# Fitting a minibinder to an acidic, aromatic surface

A surface that mixes carboxylates with exposed aromatic rings poses a chemical problem: a binder has to cover the greasy parts without stripping water from charged groups and leaving them unpaired. The target here, a DNA mimic protein DMP19 C-terminal domain-containing protein from Bacillota, presented such a surface.

Target sequence: MDRLAYEEWEQLWNQLFDKYEEKGYLSFSSDERIWFNVRGLIEAIENGGLISFYYNYGADYLDDTLEDLKKIDAIEVVHLLQKLNELFPNGNPPKDIDERNELIDSWDGQYNDLFEELDKKFYNEQQETLEIKLDKVVKRLLN

Starting design, a helical minibinder of 64 residues: GFEELYGRLDELRARAAGDPELEEMADEIEATIDANEANQSLLAFMRISYALRKLQREIERRNQ

This is the structural model for those sequences.
């Protein structure tokens, strides 16, 4: 689904932000949470690749984001994230954003080739399909 | 972080050069990033990222 009008999408998206701000993350319906978390993941990747998600506040919801990706059958994206998770101690990215940032910085670029490889897989193989799967969720919310 | 948002904006601004409407969109995004820099949050990050995607799509539309 590639023809959703941005005006309709934008109004609903702003309402979602207002809900988050007024009532909090736990107030989201299942579809609202999927949209919030998966769109947040995509935008982080657009800004700086897959690792950017881990640098930013969105990874505070990493476990939920993995669950939400599975709900929309985006299993290959889950695999990409799991490969990055393996770089963290015990495969568990810290919940604290400052700890995550310090750990990633401590790698001093040693995994940059891996990041590039995984980013290419996302851009070339997964992003278009993920956007289509996410658009189906957004269509349910519009109705 | 917000450093990545400025970096992406700089890249898009270079592609928008010479188009006053696109340059105005970039200026508005920069002002929004500046306004939220002292109180960074996931919500601010996502709102700015959405605006950057709008700018990118408009650049691509005009270059196609």
């Amino acid at each position: 689904m590639d023809r959703l009008a941005y005006e309709e999408w934008e109004q609903l998206w702003n309402q979602l932000f207002d809900k988050y701000e007024e009532k909090g993350y736990l107030s989201f319906s299942s579809d609202e949470r999927i949209w919030f978390n998966v769109r947040g993941l995509i935008e982080a990747i657009e800004n700086g690749g897959l690792i950017s998600f881990y640098y930013n506040y969105g990874a505070d919801y990493l476990d939920d984001t993995l669950e939400d990706l599975k709900k929309i059958d985006a299993i290959e994206v889950v695999h990409l994230l799991q490969k990055l998770n393996e770089l963290f101690p015990n495969g568990n990215p810290p919940k604290d954003i400052d700890e995550r940032n310090e750990l990633i910085d401590s790698w001093d670029g040693q995994y940059n080739d891996l990041f590039e490889e995984l980013d290419k897989k996302f851009y070339n193989e997964q992003q278009e399909t993920l956007e289509i799967k996410l658009d189906k969720v957004v269509k349910r919310l519009l109705n | 972080g917000f450093e990545e948002l400025y970096g992406r904006l700089d890249e898009l601004r270079a592609r928008a050069a010479g188009d006053p409407e696109l340059e105005e969109m970039a200026d508005e995004i920069e002002a929004t990033i500046d306004a939220n820099e002292a109180n960074q949050s996931l919500l601010a990050f996502m709102r700015i990222s959405y605006a950057l995607r709008k700018l990118q799509r408009e650049i691509e539309r005009r270059n196609q």

All structures were computed rather than measured, and the effects of mutations on binding were likewise judged computationally. Each candidate was made from, and compared with, the best design so far, called the working design.

1. R8E reversed the charge of a residue in the binder's first helix that formed a salt bridge with target E43 and a hydrogen bond with target N47. The calculation disfavored it. No reliable pose emerged, plausibly because attraction to E43 had become repulsion.

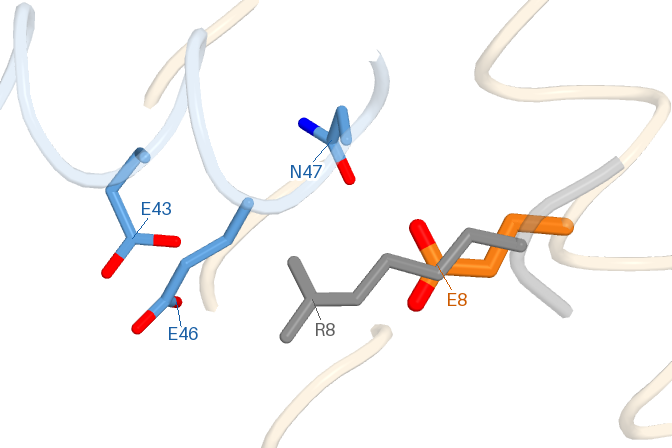
R8E near target E43, E46 and N47, with the old side chain gray, the new one orange and target residues blue. The close-ups each come from a single predicted structure, whose polar contacts are dashed; the text goes by what most predictions agree on, which may be fewer bonds.

2. L42E+M46A altered the binder's third helix, where L42 lay against target F36, Y57, G58 and Y61, and M46 against target W13, F17, F36 and G40. The pair was disfavored and could not be placed with confidence. Burying a charge and shrinking a hydrophobic side chain could each have been costly in this aromatic patch.

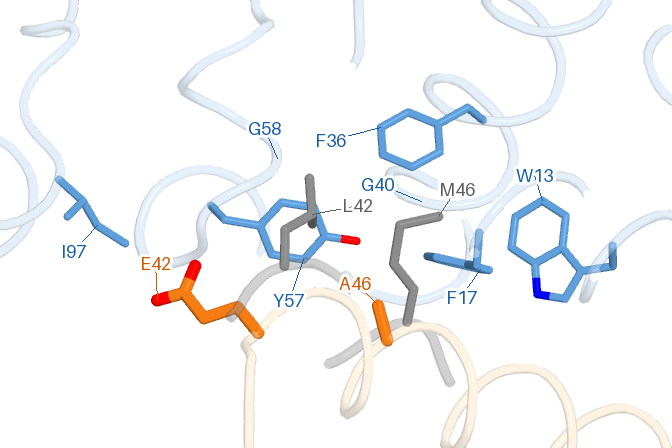
L42E+M46A among target W13, F17, F36 and Y57.

3. S41F+L42M changed a binder loop serine that grazed target Y57, along with the leucine in the aromatic patch. The calculation disfavored this candidate and left its position uncertain. A bulky ring in the loop or the loss of leucine's branched shape may have been responsible.

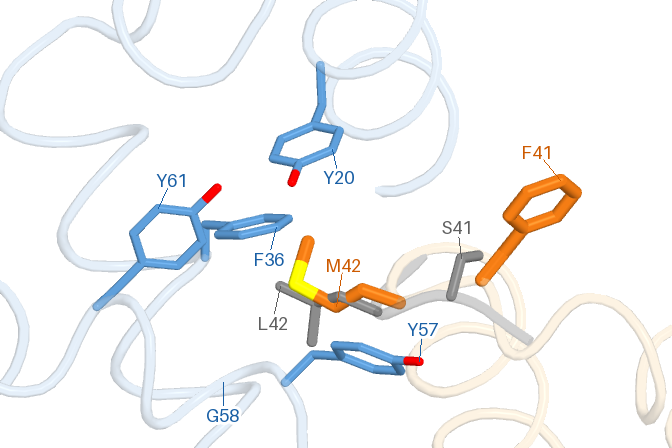
S41F+L42M overlaid on the earlier pose, near target F36, Y57 and Y61.

4. S41T+F45V changed the same serine and binder F45, which rested on target A44 and N56. It was disfavored, with no dependable model of the complex. Valine may have been too short to fill the ring's space.

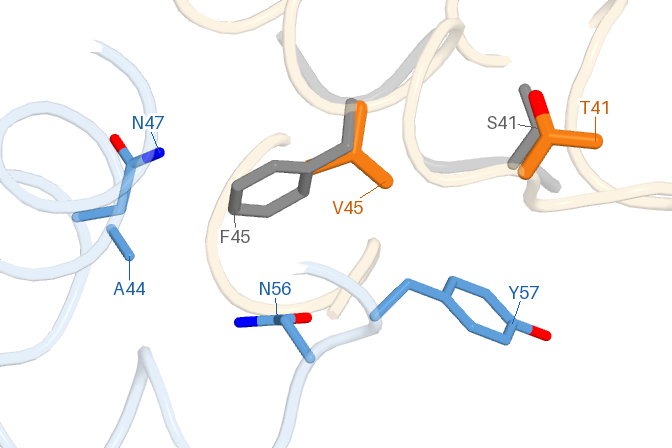
S41T+F45V beside target A44, N47, N56 and Y57.

5. R53K+Q56R replaced binder R53, which paired with target E46 but sat near the positive target R39, and binder Q56, which had no lasting contact. The calculation was about indifferent, so the working design stayed. K53 formed salt bridges with target E43 and E46, suggesting that either positive side chain could serve here.

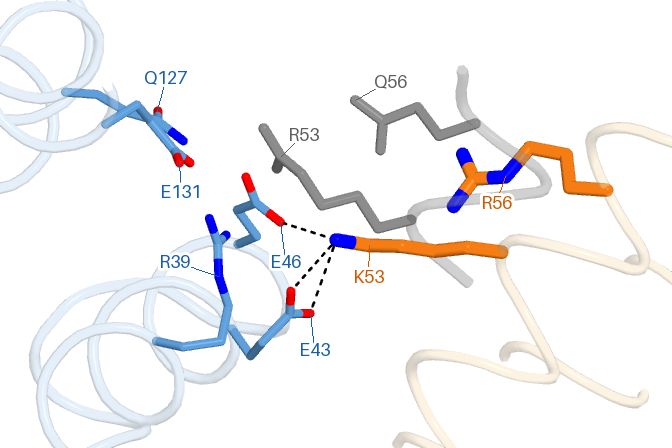
R53K+Q56R with target R39, E43 and E46.

6. L42I+M46W exchanged both binder residues lying in the aromatic patch around target F36. The result was roughly a tie and was not kept. I42 reached target Y20 and left G58, while W46 retained methionine's partners and added G58. The patch seemed to accept other large hydrophobic shapes without rewarding them.

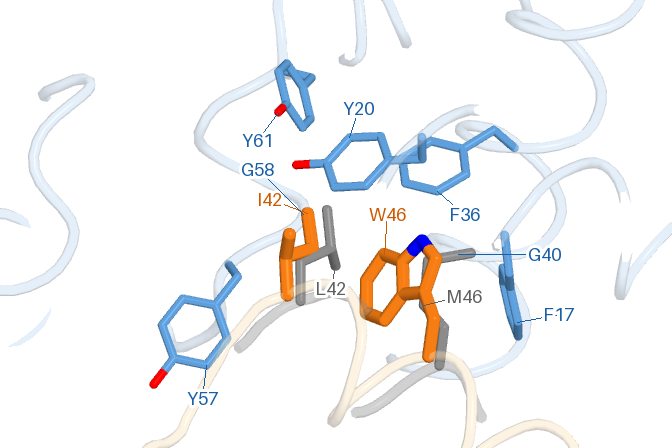
L42I+M46W among target F17, Y20, F36 and G58.

7. Y50K+R53Y replaced the binder tyrosine lying on target W9, E10 and W13, and the arginine paired with target E46. The calculation disfavored the combination and found no convincing pose. A charge beside the tryptophans, a lost salt bridge, or both might explain this.

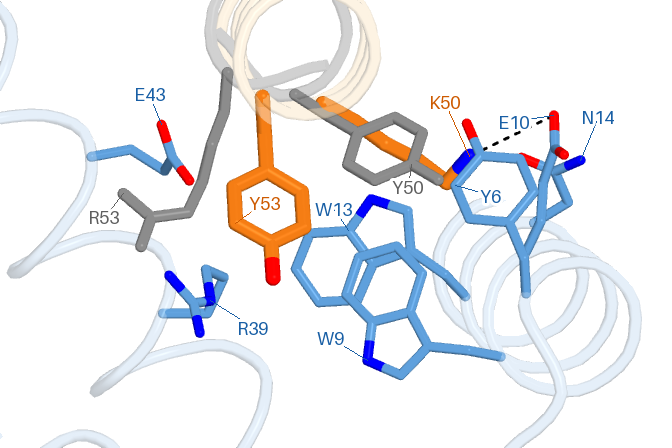
Y50K+R53Y near target W9, E10, W13, R39 and E43.

8. R47P put proline into the binder's third helix, where arginine had leaned on target F17. It was disfavored, and the binding geometry was unresolved. Proline lacks the backbone hydrogen that a helix needs for hydrogen bonding, so it probably distorted the main contact helix.

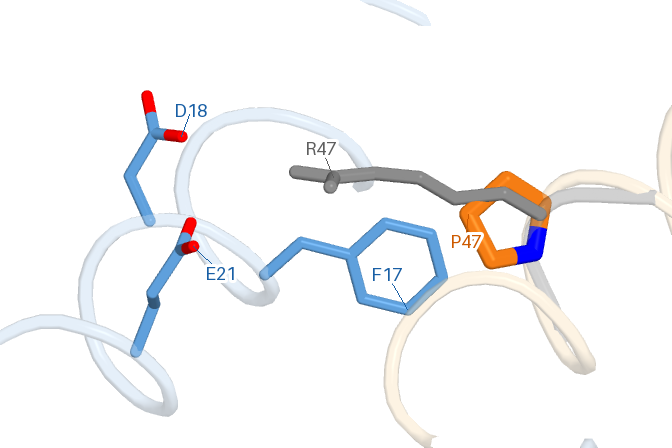
R47P overlaid on the earlier pose, beside target F17, D18 and E21.

9. S41T+Y50W changed the binder serine near target Y57 and the tyrosine on target W9, E10 and W13. Neither favored nor disfavored, it was set aside. T41 still only brushed Y57, while W50 touched target Y6, E10 and W13, apparently an even trade.

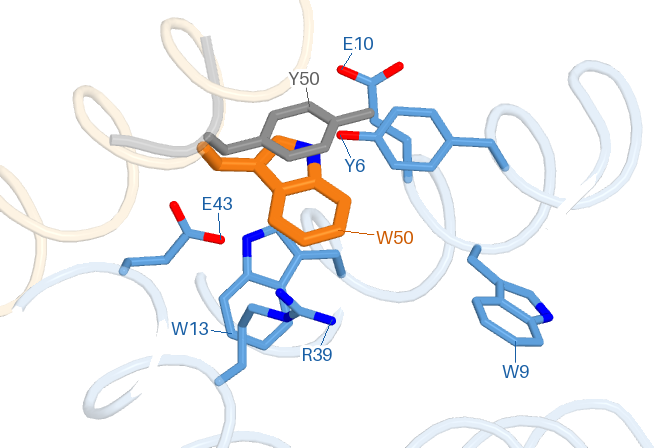
Y50W with target Y6, W9, E10 and W13.

10. R47Y substituted a ring for the binder arginine resting on target F17. The calculation disfavored it and gave no trustworthy pose. Target D18 and E21 lay nearby, so arginine's combination of a greasy stem and a positive tip probably suited this spot better.

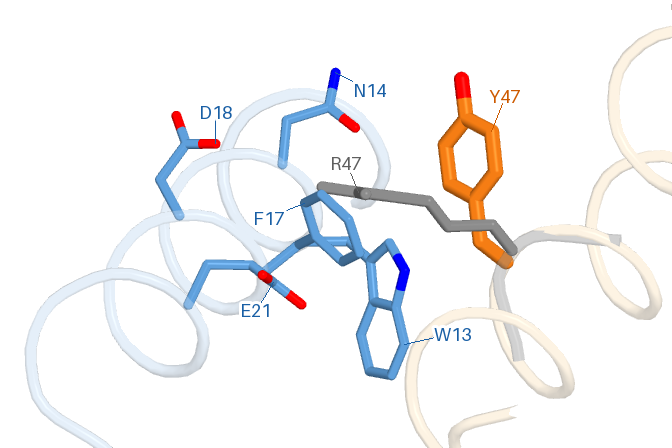
R47Y near target F17, D18 and E21.

11. F45Y+R57Y added a hydroxyl to the binder ring on target A44 and N56, and replaced the arginine on target Y6. The calculation strongly favored the pair, which became the working design. Y45 kept its packing and gained a hydrogen bond to target N47, while binder Y57 lay against target A5 and Y6. Binder E58 also gained a hydrogen bond to Y6. Either tyrosine could have driven the gain, as neither was tested alone.

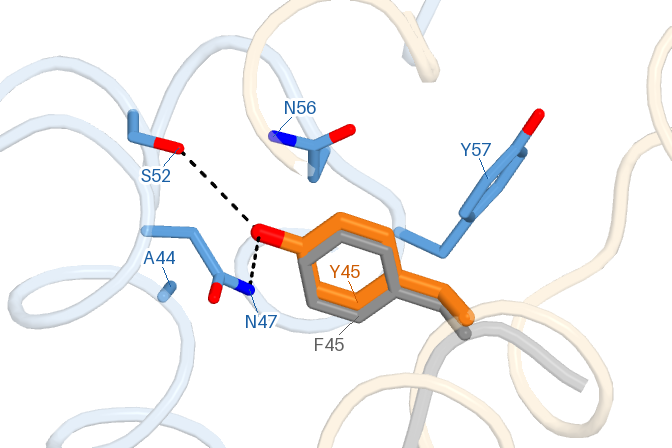
F45Y beside target A44, N47 and N56.

12. Y45L+S49A removed two binder hydroxyls, from residues that each hydrogen-bonded to target N47. This candidate was disfavored. L45 touched target E43, A44, N47 and Y57, and A49 stayed against E43, but both hydrogen bonds vanished, as did those from binder E4 to target S52 and N56. Packing apparently could not replace this polar network.

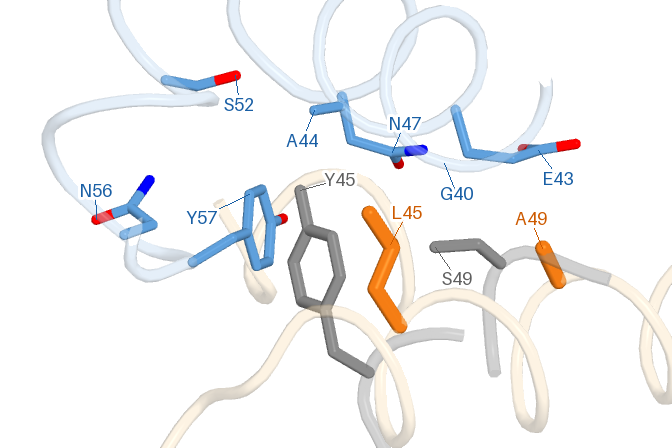
Y45L+S49A among target E43, A44, N47 and N56.

13. E4D+S41T shortened the binder acid bonded to target S52 and N56, and changed the loop serine beside target Y57. The calculation rated it about level, and it was not carried forward. D4 kept both hydrogen bonds, suggesting that either length of acid could reach.

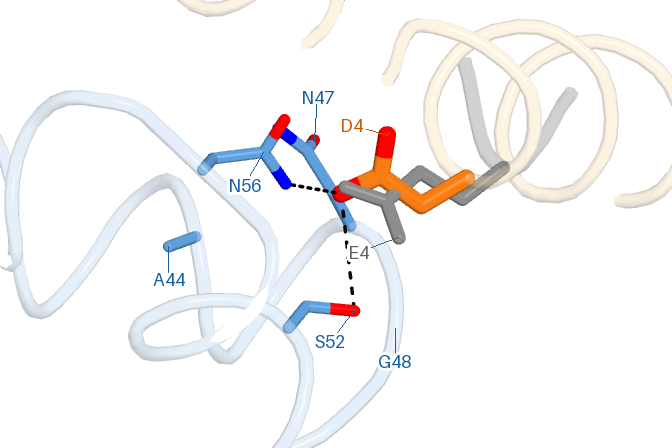
E4D near target N47, S52 and N56.

14. R8N+Y50W replaced the binder arginine paired with target E43 and the tyrosine touching target W9, E10 and W13. The calculation disfavored it. N8 hydrogen-bonded to target N47 but lacked the salt bridge, while W50 kept tyrosine's partners and added target Y6. Since Y50W had been tolerated in candidate 9, the missing charge was the likelier cause.

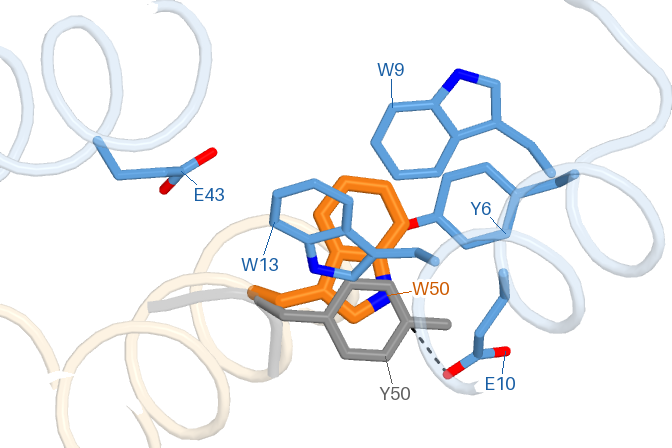
Y50W beside target Y6, W9, E10 and W13.

15. Y50M exchanged that binder tyrosine, which sat on target W9 and W13 and hydrogen-bonded to target E10, for a flexible, nonpolar chain. It was strongly favored by the calculation and entered the working design. M50 gave up E10, kept both tryptophans and reached target R39 and E43. Methionine may have fitted between these side chains better than a rigid ring, though the contacts alone did not explain so large a gain.

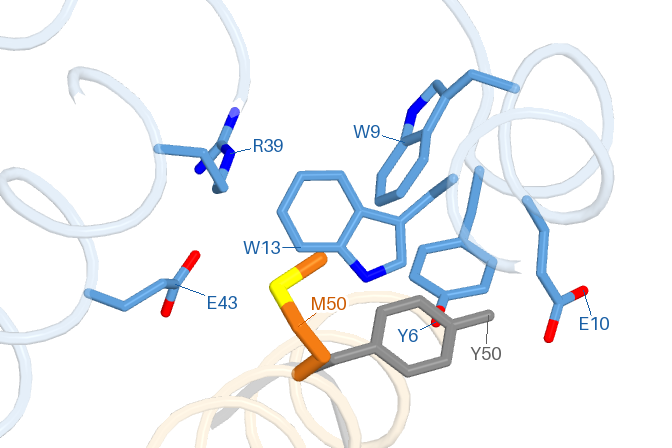
Y50M among target W9, W13, R39 and E43.

16. E4D+E11R shortened the binder acid bonded to target S52 and N56, and reversed the charge of binder E11, which had no steady partner. The calculation favored the pair, and both mutations were kept. D4 preserved its contacts, while R11 hydrogen-bonded to the backbone of target E46 and N47. With E4D about neutral in candidate 13, the new arginine near this acidic surface was the likelier contributor, although it was never tested alone.

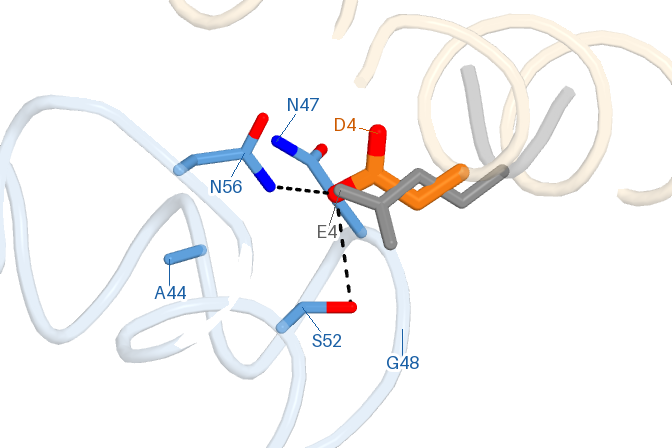
E4D with target N47, G48, S52 and N56.

The best design in the series was candidate 16, carrying E4D+E11R+F45Y+Y50M+R57Y. The calculation favored it over the start by a wide margin and predicted its interface with confidence.

Final sequence: GFEDLYGRLDRLRARAAGDPELEEMADEIEATIDANEANQSLLAYMRISMALRKLQYEIERRNQ

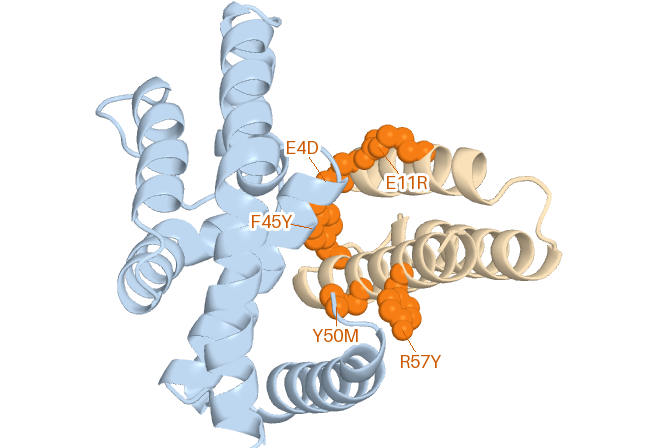
The whole final complex, with the target pale blue, the binder pale orange and side chains that differ from the start as orange spheres.

Against this target, the predictions favored a binder whose third helix carried a hydrophobic strip. That meant large nonpolar side chains at 42 and 46 for the patch around target F36, and methionine rather than a ring at 50, beside target W13. Tyrosines at binder 45 and 57 were favored together, with Y45 and S49 hydrogen-bonding to target N47.

Around that strip, the predictions favored positive binder residues: arginine at 8 for target E43, at 47 for target D18 and E21, and probably at 11 for the backbone of target E46 and N47, plus arginine or lysine at 53. Either acid at binder 4 served target S52 and N56. The changes to avoid, several seen only in pairs, were losing the positive charge at 8, 47 or 53, putting charge at 42 or 50, shrinking 45 or 46, removing the hydroxyls facing target N47, and placing proline in the contact helix.